The target is a resolvase-like protein.

Target sequence: MEPLALTATEFVTFFASRHGECEELRVKPLMYGYLRVDRDTLDGDIRQMELALKFWAEQEGYCLAGLFHEYDTALNRPALTALIEETCRSNARRVITPSLAHLSTHPVVQHHLLDVLEDTGVQVHTLQEELSP

Starting minibinder sequence: STEAARRRYKRRLERMIADHSDEQLIELIEIFGALLGESLALIERSKRGPVYRSKAQVRADALRTVIEQIRRQLA

Folding the sequences together gives this model.
């Protein structure tokens, strides 16, 4: 008589609940992405940037939990404000953006926004070329 | 510390805008004013607790300070 087989997932879940502990897969730390989409940005270019941010996060061991798109030239930056809210809510410590120009091309504004993010406890990453010394 | 970081920021801001034209300063005030407006609107509509609103108010106050610093350069 052949016993019924359990899948690996069913076995792990059953075993963990019997012993009062969970042997779950590693939970990756969360991070968020931010990118600016100008009126002239092609949909394909947006998708490529989104994929690049996701790939970067995965290579660095993070789960990209959300992407914040800043559309057009809205000076009030509602997407960046929402990003700050979400990092505070989730206690996330990392943000990835394609380049600092996505925060702002004005050096004074860029400096201020980096300072705000730093004061919130967030480290900002950009997509970097592989650099050899 | 946050206080030391704020002092360093203010000194850097002063140096960064020292050579700006009046037109450039007015543009910056417009940009920072828009950021301040969004921050204030968020605080007003937020249902989160006092700690969250306090942190958001600190960010808004920093924007006010930046705008005031730029306006002094215009004068």
């Amino acid at each position: 008589m052949e016993p019924l087989a359990l899948t690996a997932t069913e076995f792990v879940t059953f075993f963990a609940s019997r012993h009062g502990e969970c042997e779950e897969l590693r939970v990756k730390p969360l991070m968020y992405g931010y990118l600016r989409v100008d009126r002239d940005t092609l949909d394909g270019d947006i998708r490529q940037m989104e994929l690049a941010l996701k790939f970067w996060a995965e290579q660095e061991g993070y789960c990209l939990a959300g992407l914040f798109h800043e559309y057009d030239t809205a000076l009030n930056r509602p997407a960046l404000t929402a990003l700050i809210e979400e990092t505070c809510r989730s206690n996330a410590r990392r943000v990835i953006t394609p380049s600092l120009a996505h925060l702002s091309t004005h050096p004074v504004v860029q400096h201020h926004l980096l300072d705000v993010l730093e004061d919130t406890g967030v480290q900002v990453h950009t997509l970097q070329e592989e650099l050899s010394p | 510390s946050t206080e030391a970081a704020r002092r360093r920021y203010k000194r850097r801001l002063e140096r960064m805008i020292a050579d700006h034209s009046d037109e450039q300063l007015i543009e910056l005030i417009e940009i920072f004013g828009a950021l301040l407006g969004e921050s204030l609107a968020l605080i007003e509509r937020s249902k989160r607790g006092p700690v969250y609103r306090s942190k958001a108010q600190v960010r808004a106050d920093a924007l006010r300070t930046v705008i005031e610093q730029i306006r002094r350069q215009l004068a």

All structures and binding outcomes here are computed, not measured.

## Design 1: E27->F + L28->D

On the binder's second helix, E27 grazes target H106 and L28 rests on target V108. Does this pair of mutations enhance binding?

Prediction: No, it greatly reduces binding.

No reliable pose emerges. A likely cause is the charged aspartate facing a nonpolar valine, though either mutation could contribute. The starting design stays.

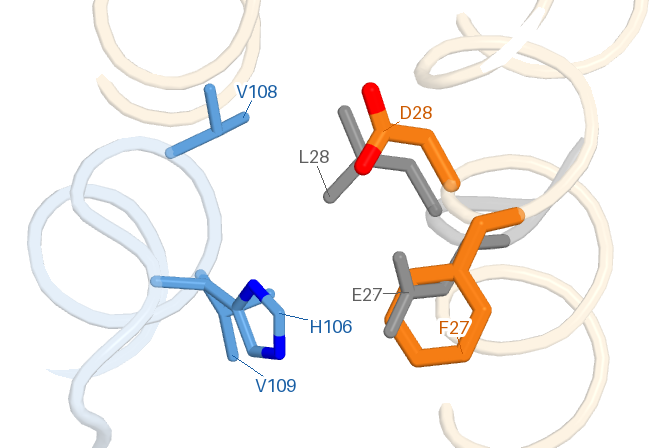
E27->F + L28->D overlaid on the earlier pose, with old side chains gray, new ones orange, and target H106, V108 and V109 blue. In every panel, a dashed line is a polar contact in that particular model; the text counts only contacts that most of the models share.

## Design 2: R12->N + A34->L

Binder R12 lies against target H111, and binder A34 against target L75 and N76. What effect do these mutations have on affinity?

Prediction: Affinity decreases sharply.

The binder cannot be placed with confidence. Leucine may crowd a space suited to alanine, while asparagine may fall short of H111. Neither is kept.

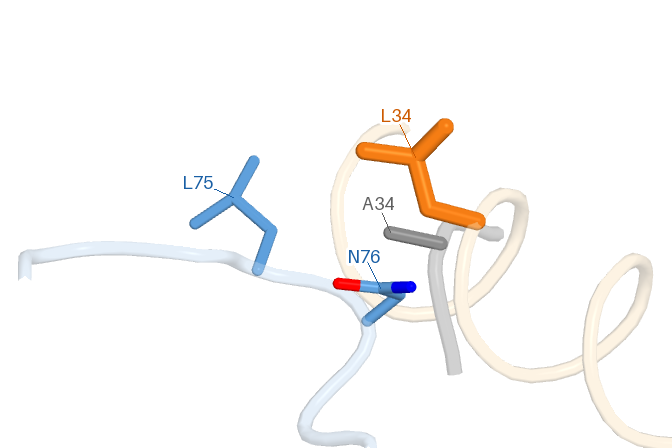
A34->L overlaid on the earlier pose, beside target L75 and N76.

## Design 3: Y9->R + K55->P

Binder Y9, on the first helix, touches target H111, H112 and D115, hydrogen bonding to H112. Binder K55, on the third, has no steady contact. If only these two change, does binding remain the same?

Prediction: No, it increases.

R9 forms salt bridges with target D115 and D119, and P55 meets target C88, although binder Y52 loses target E85. Both charge pairing and proline's nonpolar contact plausibly help. This becomes the best design so far.

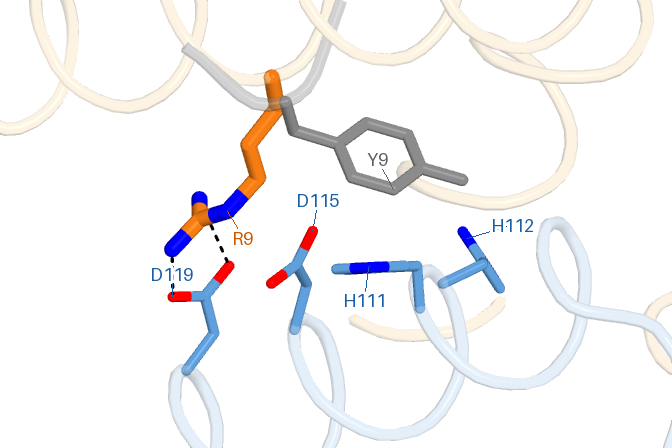
Y9->R with target H111, H112, D115 and D119.

## Design 4: A34->T + V66->Y

Binder A34 sits against target L75 and N76, while binder V66 only brushes target H112. How do these mutations change affinity?

Prediction: They probably lower it substantially.

Y66 reaches target H112 and hydrogen bonds to D115, but T34 holds no steady contact, and binder L35 and E38 lose their packing against target R77, P78 and T81. Branched threonine may push the second helix away. Both mutations are dropped.

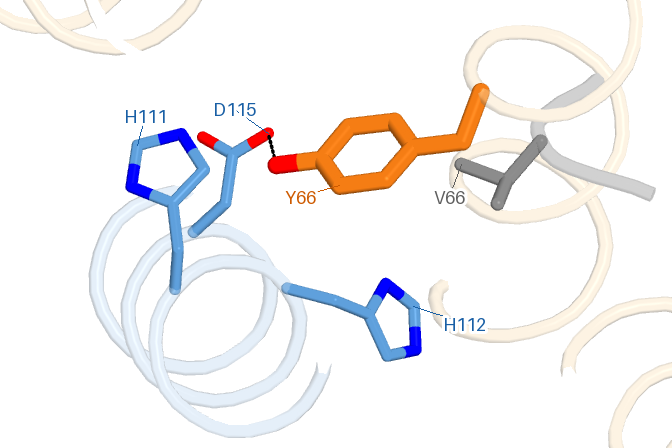
V66->Y with target H111, H112 and D115.

## Design 5: E30->R + L42->Q

On the binder's second helix, E30 skims target L75 and L42 leans on target E85. Does this variant enhance binding?

Prediction: Yes, it enhances binding.

R30 still only skims L75, while Q42 contacts both target T81 and E85. Glutamine may suit these polar neighbors better than leucine, and arginine may complement the target's overall negative charge. Both carry forward.

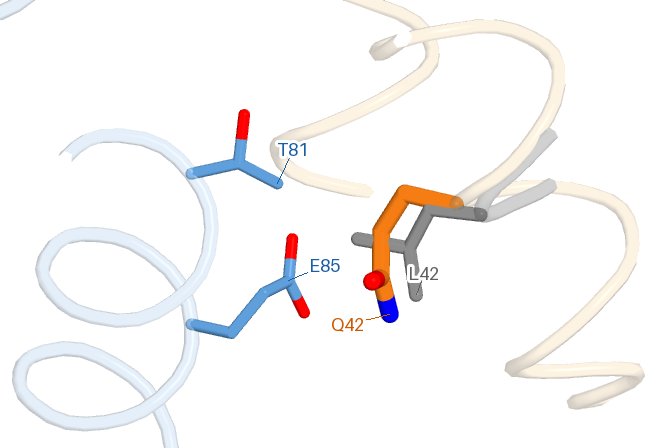
L42->Q with target T81 and E85.

## Design 6: V58->I + R64->M

On the binder's third helix, V58 just reaches target D119 and R64 has no stable partner. What do these mutations do to affinity?

Prediction: They have no discernible effect.

I58 settles against target D119 and T120, while M64 stays unengaged. Binder R6 gains a salt bridge to target D119 as binder R12 loses one to target D115, perhaps an even trade. Neither mutation is kept.

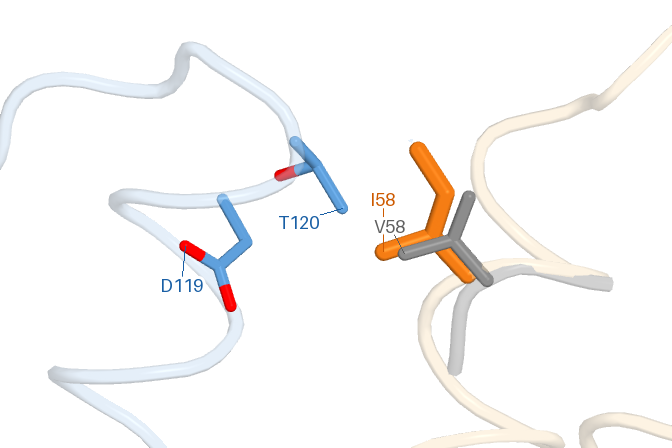
V58->I with target D119 and T120.

## Design 7: P50->E + V58->I + R59->H

Binder R59 touches target I84 and V116 and forms a salt bridge with E85. Binder V58 grazes target D119, and the binder's loop residue P50 has no steady contact. With just these three changed, does binding remain the same?

Prediction: Yes, it stays about the same.

H59 keeps V116 and hydrogen bonds to target H112, I58 meets target T120, and E50 finds no partner. The hydrogen bond may offset arginine's lost contacts. Design 5 remains the best design so far.

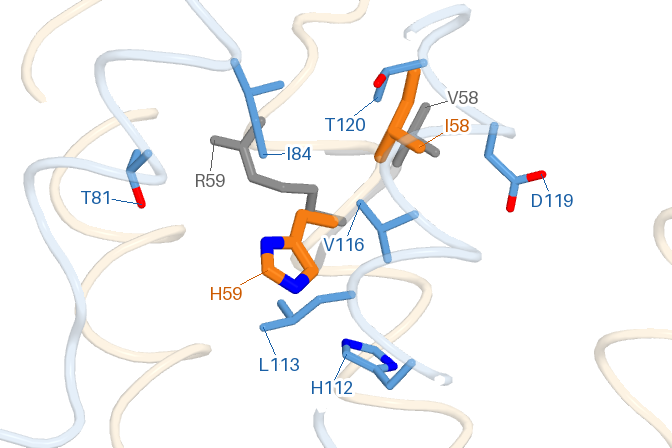
V58->I + R59->H with target I84, H112, V116 and T120.

## Design 8: A34->Y + E38->H

Binder A34 adjoins target L75 and N76. One turn along, E38 hydrogen bonds to target N76 and touches P78 and T81. How does this pair change affinity?

Prediction: It probably lowers it greatly.

There is no dependable pose. Tyrosine may be too bulky beside the target loop, and histidine may not reproduce glutamate's hydrogen bond. Both are discarded.

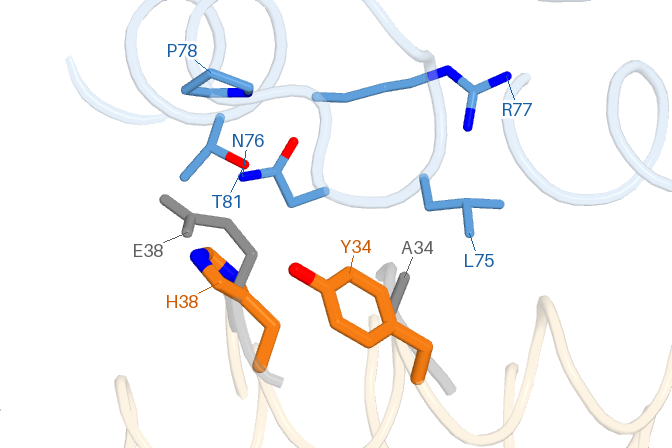
A34->Y + E38->H with target L75, N76, P78 and T81.

## Design 9: R9->Q + L63->M

Binder R9 now forms salt bridges with target D115, E118 and D119, while binder L63 rests on target H112. Does this variant enhance binding?

Prediction: No, binding falls steeply.

No convincing complex is found. Neutral glutamine cannot form salt bridges, a plausible cause, although methionine may also fit poorly. Design 5 stands.

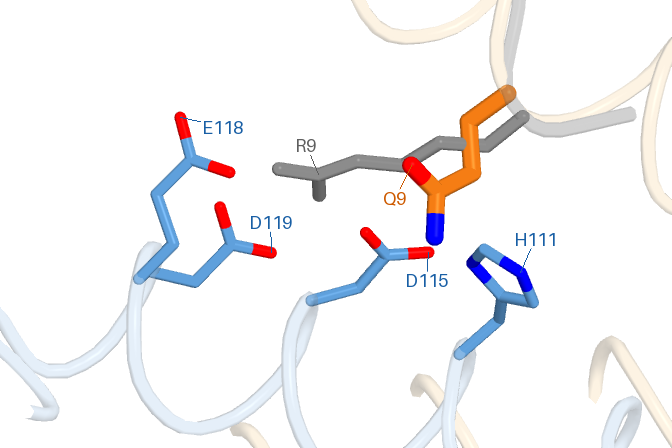
R9->Q overlaid on the earlier pose, near target D115, E118 and D119.

## Design 10: M16->Q + Q42->K

Binder M16 covers target P107, V108 and H111, and binder Q42 touches target T81 and E85. What is the effect of these mutations on affinity?

Prediction: There is no clear effect.

Q16 keeps V108 and hydrogen bonds to H111, K42 keeps only E85, and binder I17 slips off V108. New polar attraction may balance the lost packing. Neither mutation carries forward.

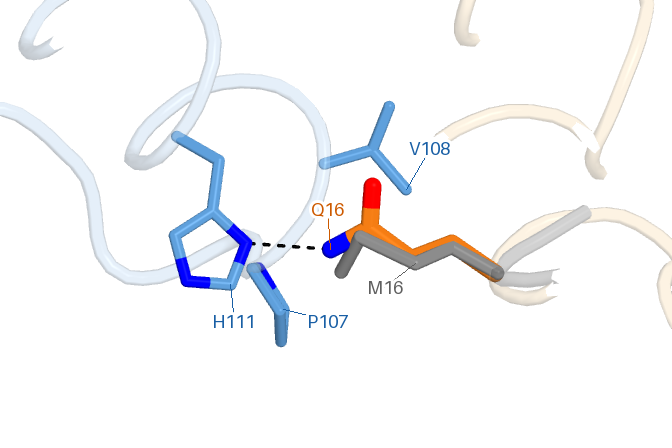
M16->Q with target P107, V108 and H111.

## Design 11: R59->H + A62->V + I70->L

Along the binder's third helix, R59 contacts target I84, E85 and V116, A62 brushes target H112, and I70 has no steady partner. If these are the only differences, does binding remain the same?

Prediction: No, it increases.

H59 again hydrogen bonds to H112 and keeps V116, while binder P55 gains target E85. V62 and L70 add no contacts. Since H59 also appears in Design 7 without a predicted gain, the contacts do not fully explain this result. All three join the best design so far.

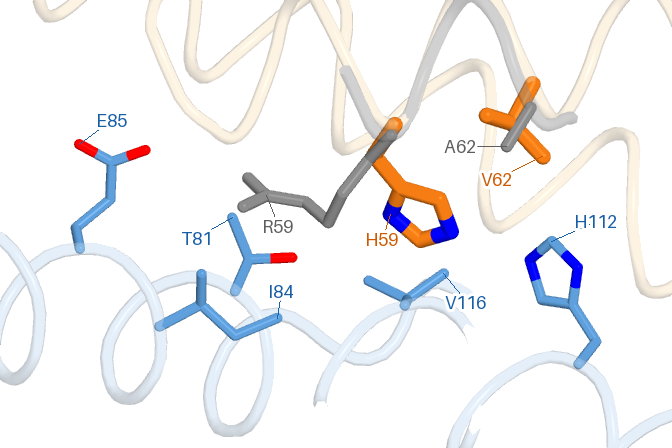
R59->H + A62->V with target I84, E85, H112 and V116.

## Design 12: M16->F + L28->R + I31->Y

These binder residues share one target patch: M16 touches P107, V108 and H111, L28 touches H106 and V108, and I31 touches V109. How does replacing them change affinity?

Prediction: It probably lowers it severely.

The pose becomes uncertain. Aromatic rings may overfill this largely nonpolar patch, and arginine brings charge into it. None is kept.

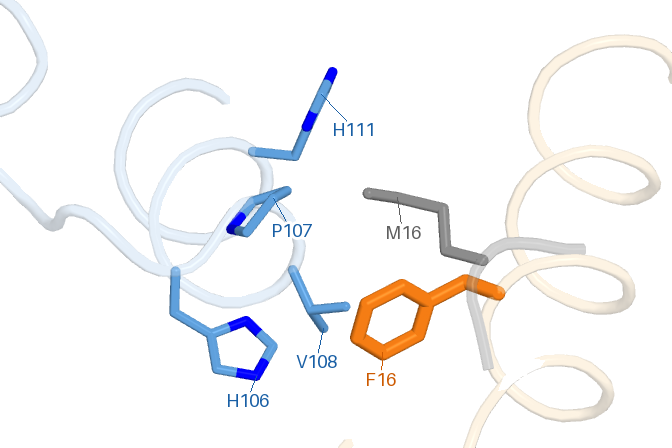
M16->F overlaid on the earlier pose, near target H106, P107, V108 and H111.

## Design 13: R9->N + H59->S

Binder R9 pairs with target D115, E118 and D119, and binder H59 engages target H112 and V116. Do these mutations enhance binding?

Prediction: No, they reduce binding.

N9 hardly reaches D115, and S59 has no lasting contact. Both seem too short, and asparagine lacks the charge for salt bridges. Design 11 stays.

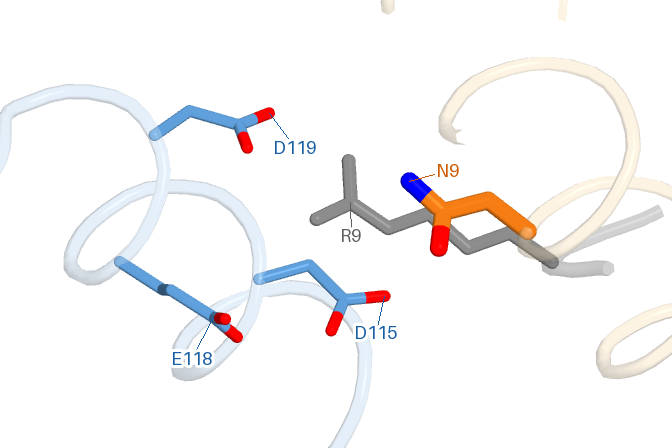
R9->N with target D115, E118 and D119.

## Design 14: V58->I + R71->E

Neither V58 nor R71, on the binder's third helix, steadily touches the target now. What effect does mutating them have on affinity?

Prediction: There is no discernible effect.

I58 reaches target T120, apparently too minor a contact to matter, and E71 remains unengaged. Neither is adopted.

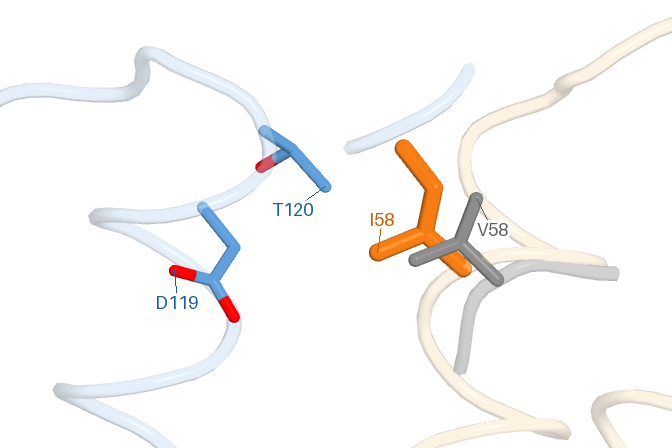
V58->I beside target D119 and T120.

## Design 15: I17->L + H59->L

Binder I17 lightly touches target V108, while binder H59 hydrogen bonds to target H112 and rests on V116. With only these swaps, does binding remain the same?

Prediction: No, it decreases sharply.

No trustworthy pose results. Leucine cannot supply histidine's hydrogen bond, though reshaping position 17 could also disturb the binder's own packing. Both are dropped.

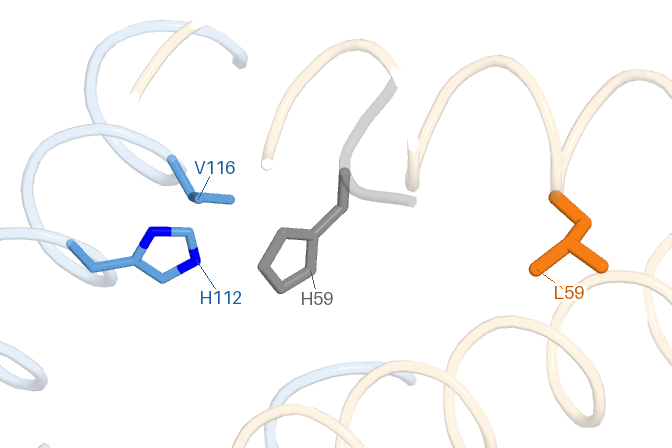
H59->L overlaid on the earlier pose, beside target H112 and V116.

## Design 16: P55->H + L63->S

Binder P55 nestles against target I84, E85 and C88, and binder L63 against target H112. How does this pair change affinity?

Prediction: It probably lowers it.

H55 touches target C88 and T120 but misses I84 and E85. S63 hydrogen bonds to H112, which may not repay the loss of nonpolar packing. Design 11 remains the best design so far.

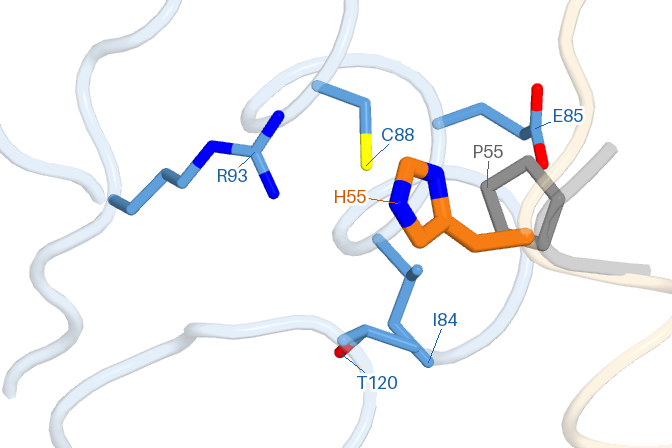
P55->H with target I84, E85, C88 and T120.

## Design 17: G33->A + V58->I

Binder G33, on the second helix, and V58 both lack steady target contacts. Does this variant enhance binding?

Prediction: No, binding is essentially unaltered.

A33 finds no partner. I58 meets target T120 and binder V62 settles onto target H112, seemingly to little benefit. Neither mutation is kept.

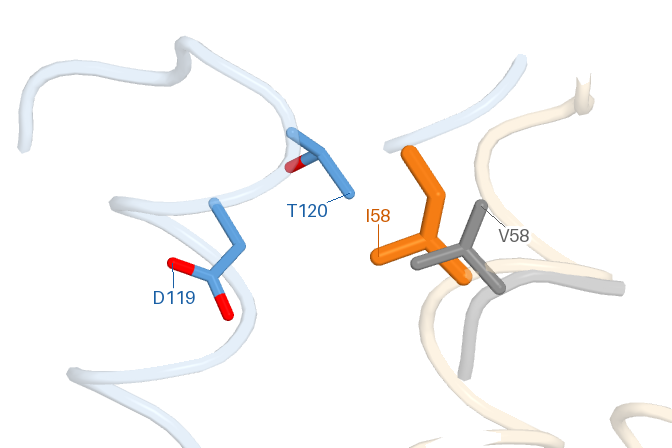
V58->I near target D119 and T120.

## Design 18: D19->N + V58->I

Binder D19 sits in a loop and, like V58, makes no regular target contact. What do these mutations do to affinity?

Prediction: They leave it about the same.

N19 stays unengaged and I58 only grazes target D119, although binder L35 picks up target N76. Both mutations seem peripheral, and neither is retained.

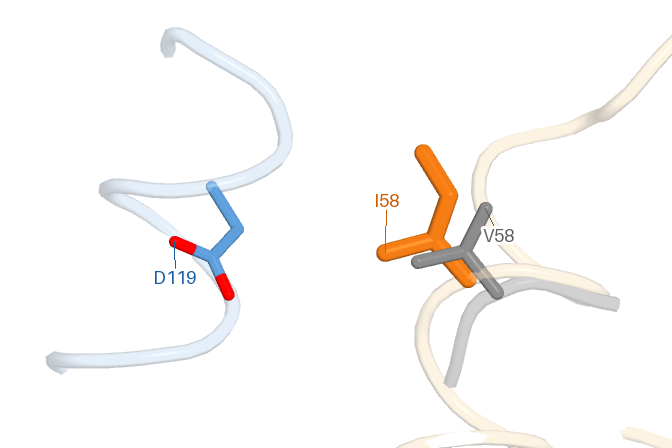
V58->I with target D119.

## The final design

Design 11 is the best overall, predicted to bind far better than the start. It carries Y9->R + E30->R + L42->Q + K55->P + R59->H + A62->V + I70->L.

Final sequence: STEAARRRRKRRLERMIADHSDEQLIELIRIFGALLGESLAQIERSKRGPVYRSPAQVHADVLRTVIEQLRRQLA

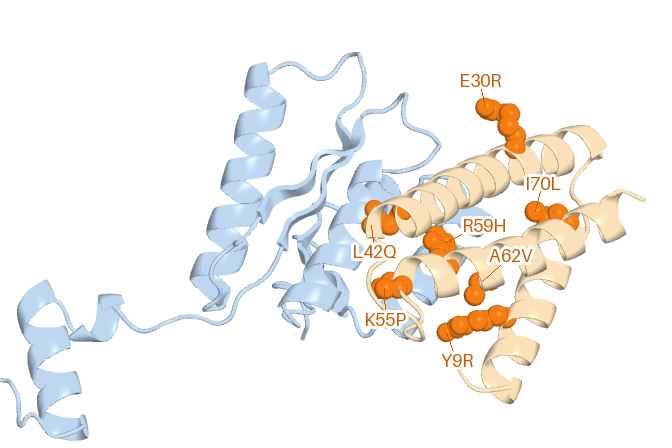
The final complex, with the target pale blue, the binder pale orange, and side chains that differ from the start as orange spheres.

## What this target wants

Because mutations always come in groups here, preferences at single positions are inferences. The predictions favor a long, positive side chain at binder position 9, facing target D115, E118 and D119, with binder R12 alongside. They also favor nonpolar binder residues M16, L28, I31 and F32 over the target patch around V108 and V109, though glutamine appears tolerable at 16.

Along the target stretch from L75 to C88, the favored binder has a small alanine at 34, a hydrogen-bonding glutamate at 38, a polar glutamine at 42 and a compact proline at 55. At target H112, it combines a hydrogen bond from histidine at 59 with packing from leucine at 63.

The predictions argue against charge at binder position 28, larger residues at 34, added aromatic bulk at 16 and 31, and neutral amides at 9. Extra contact alone is not enough: isoleucine at 58 often reaches target T120, yet no design carrying it is predicted to bind better.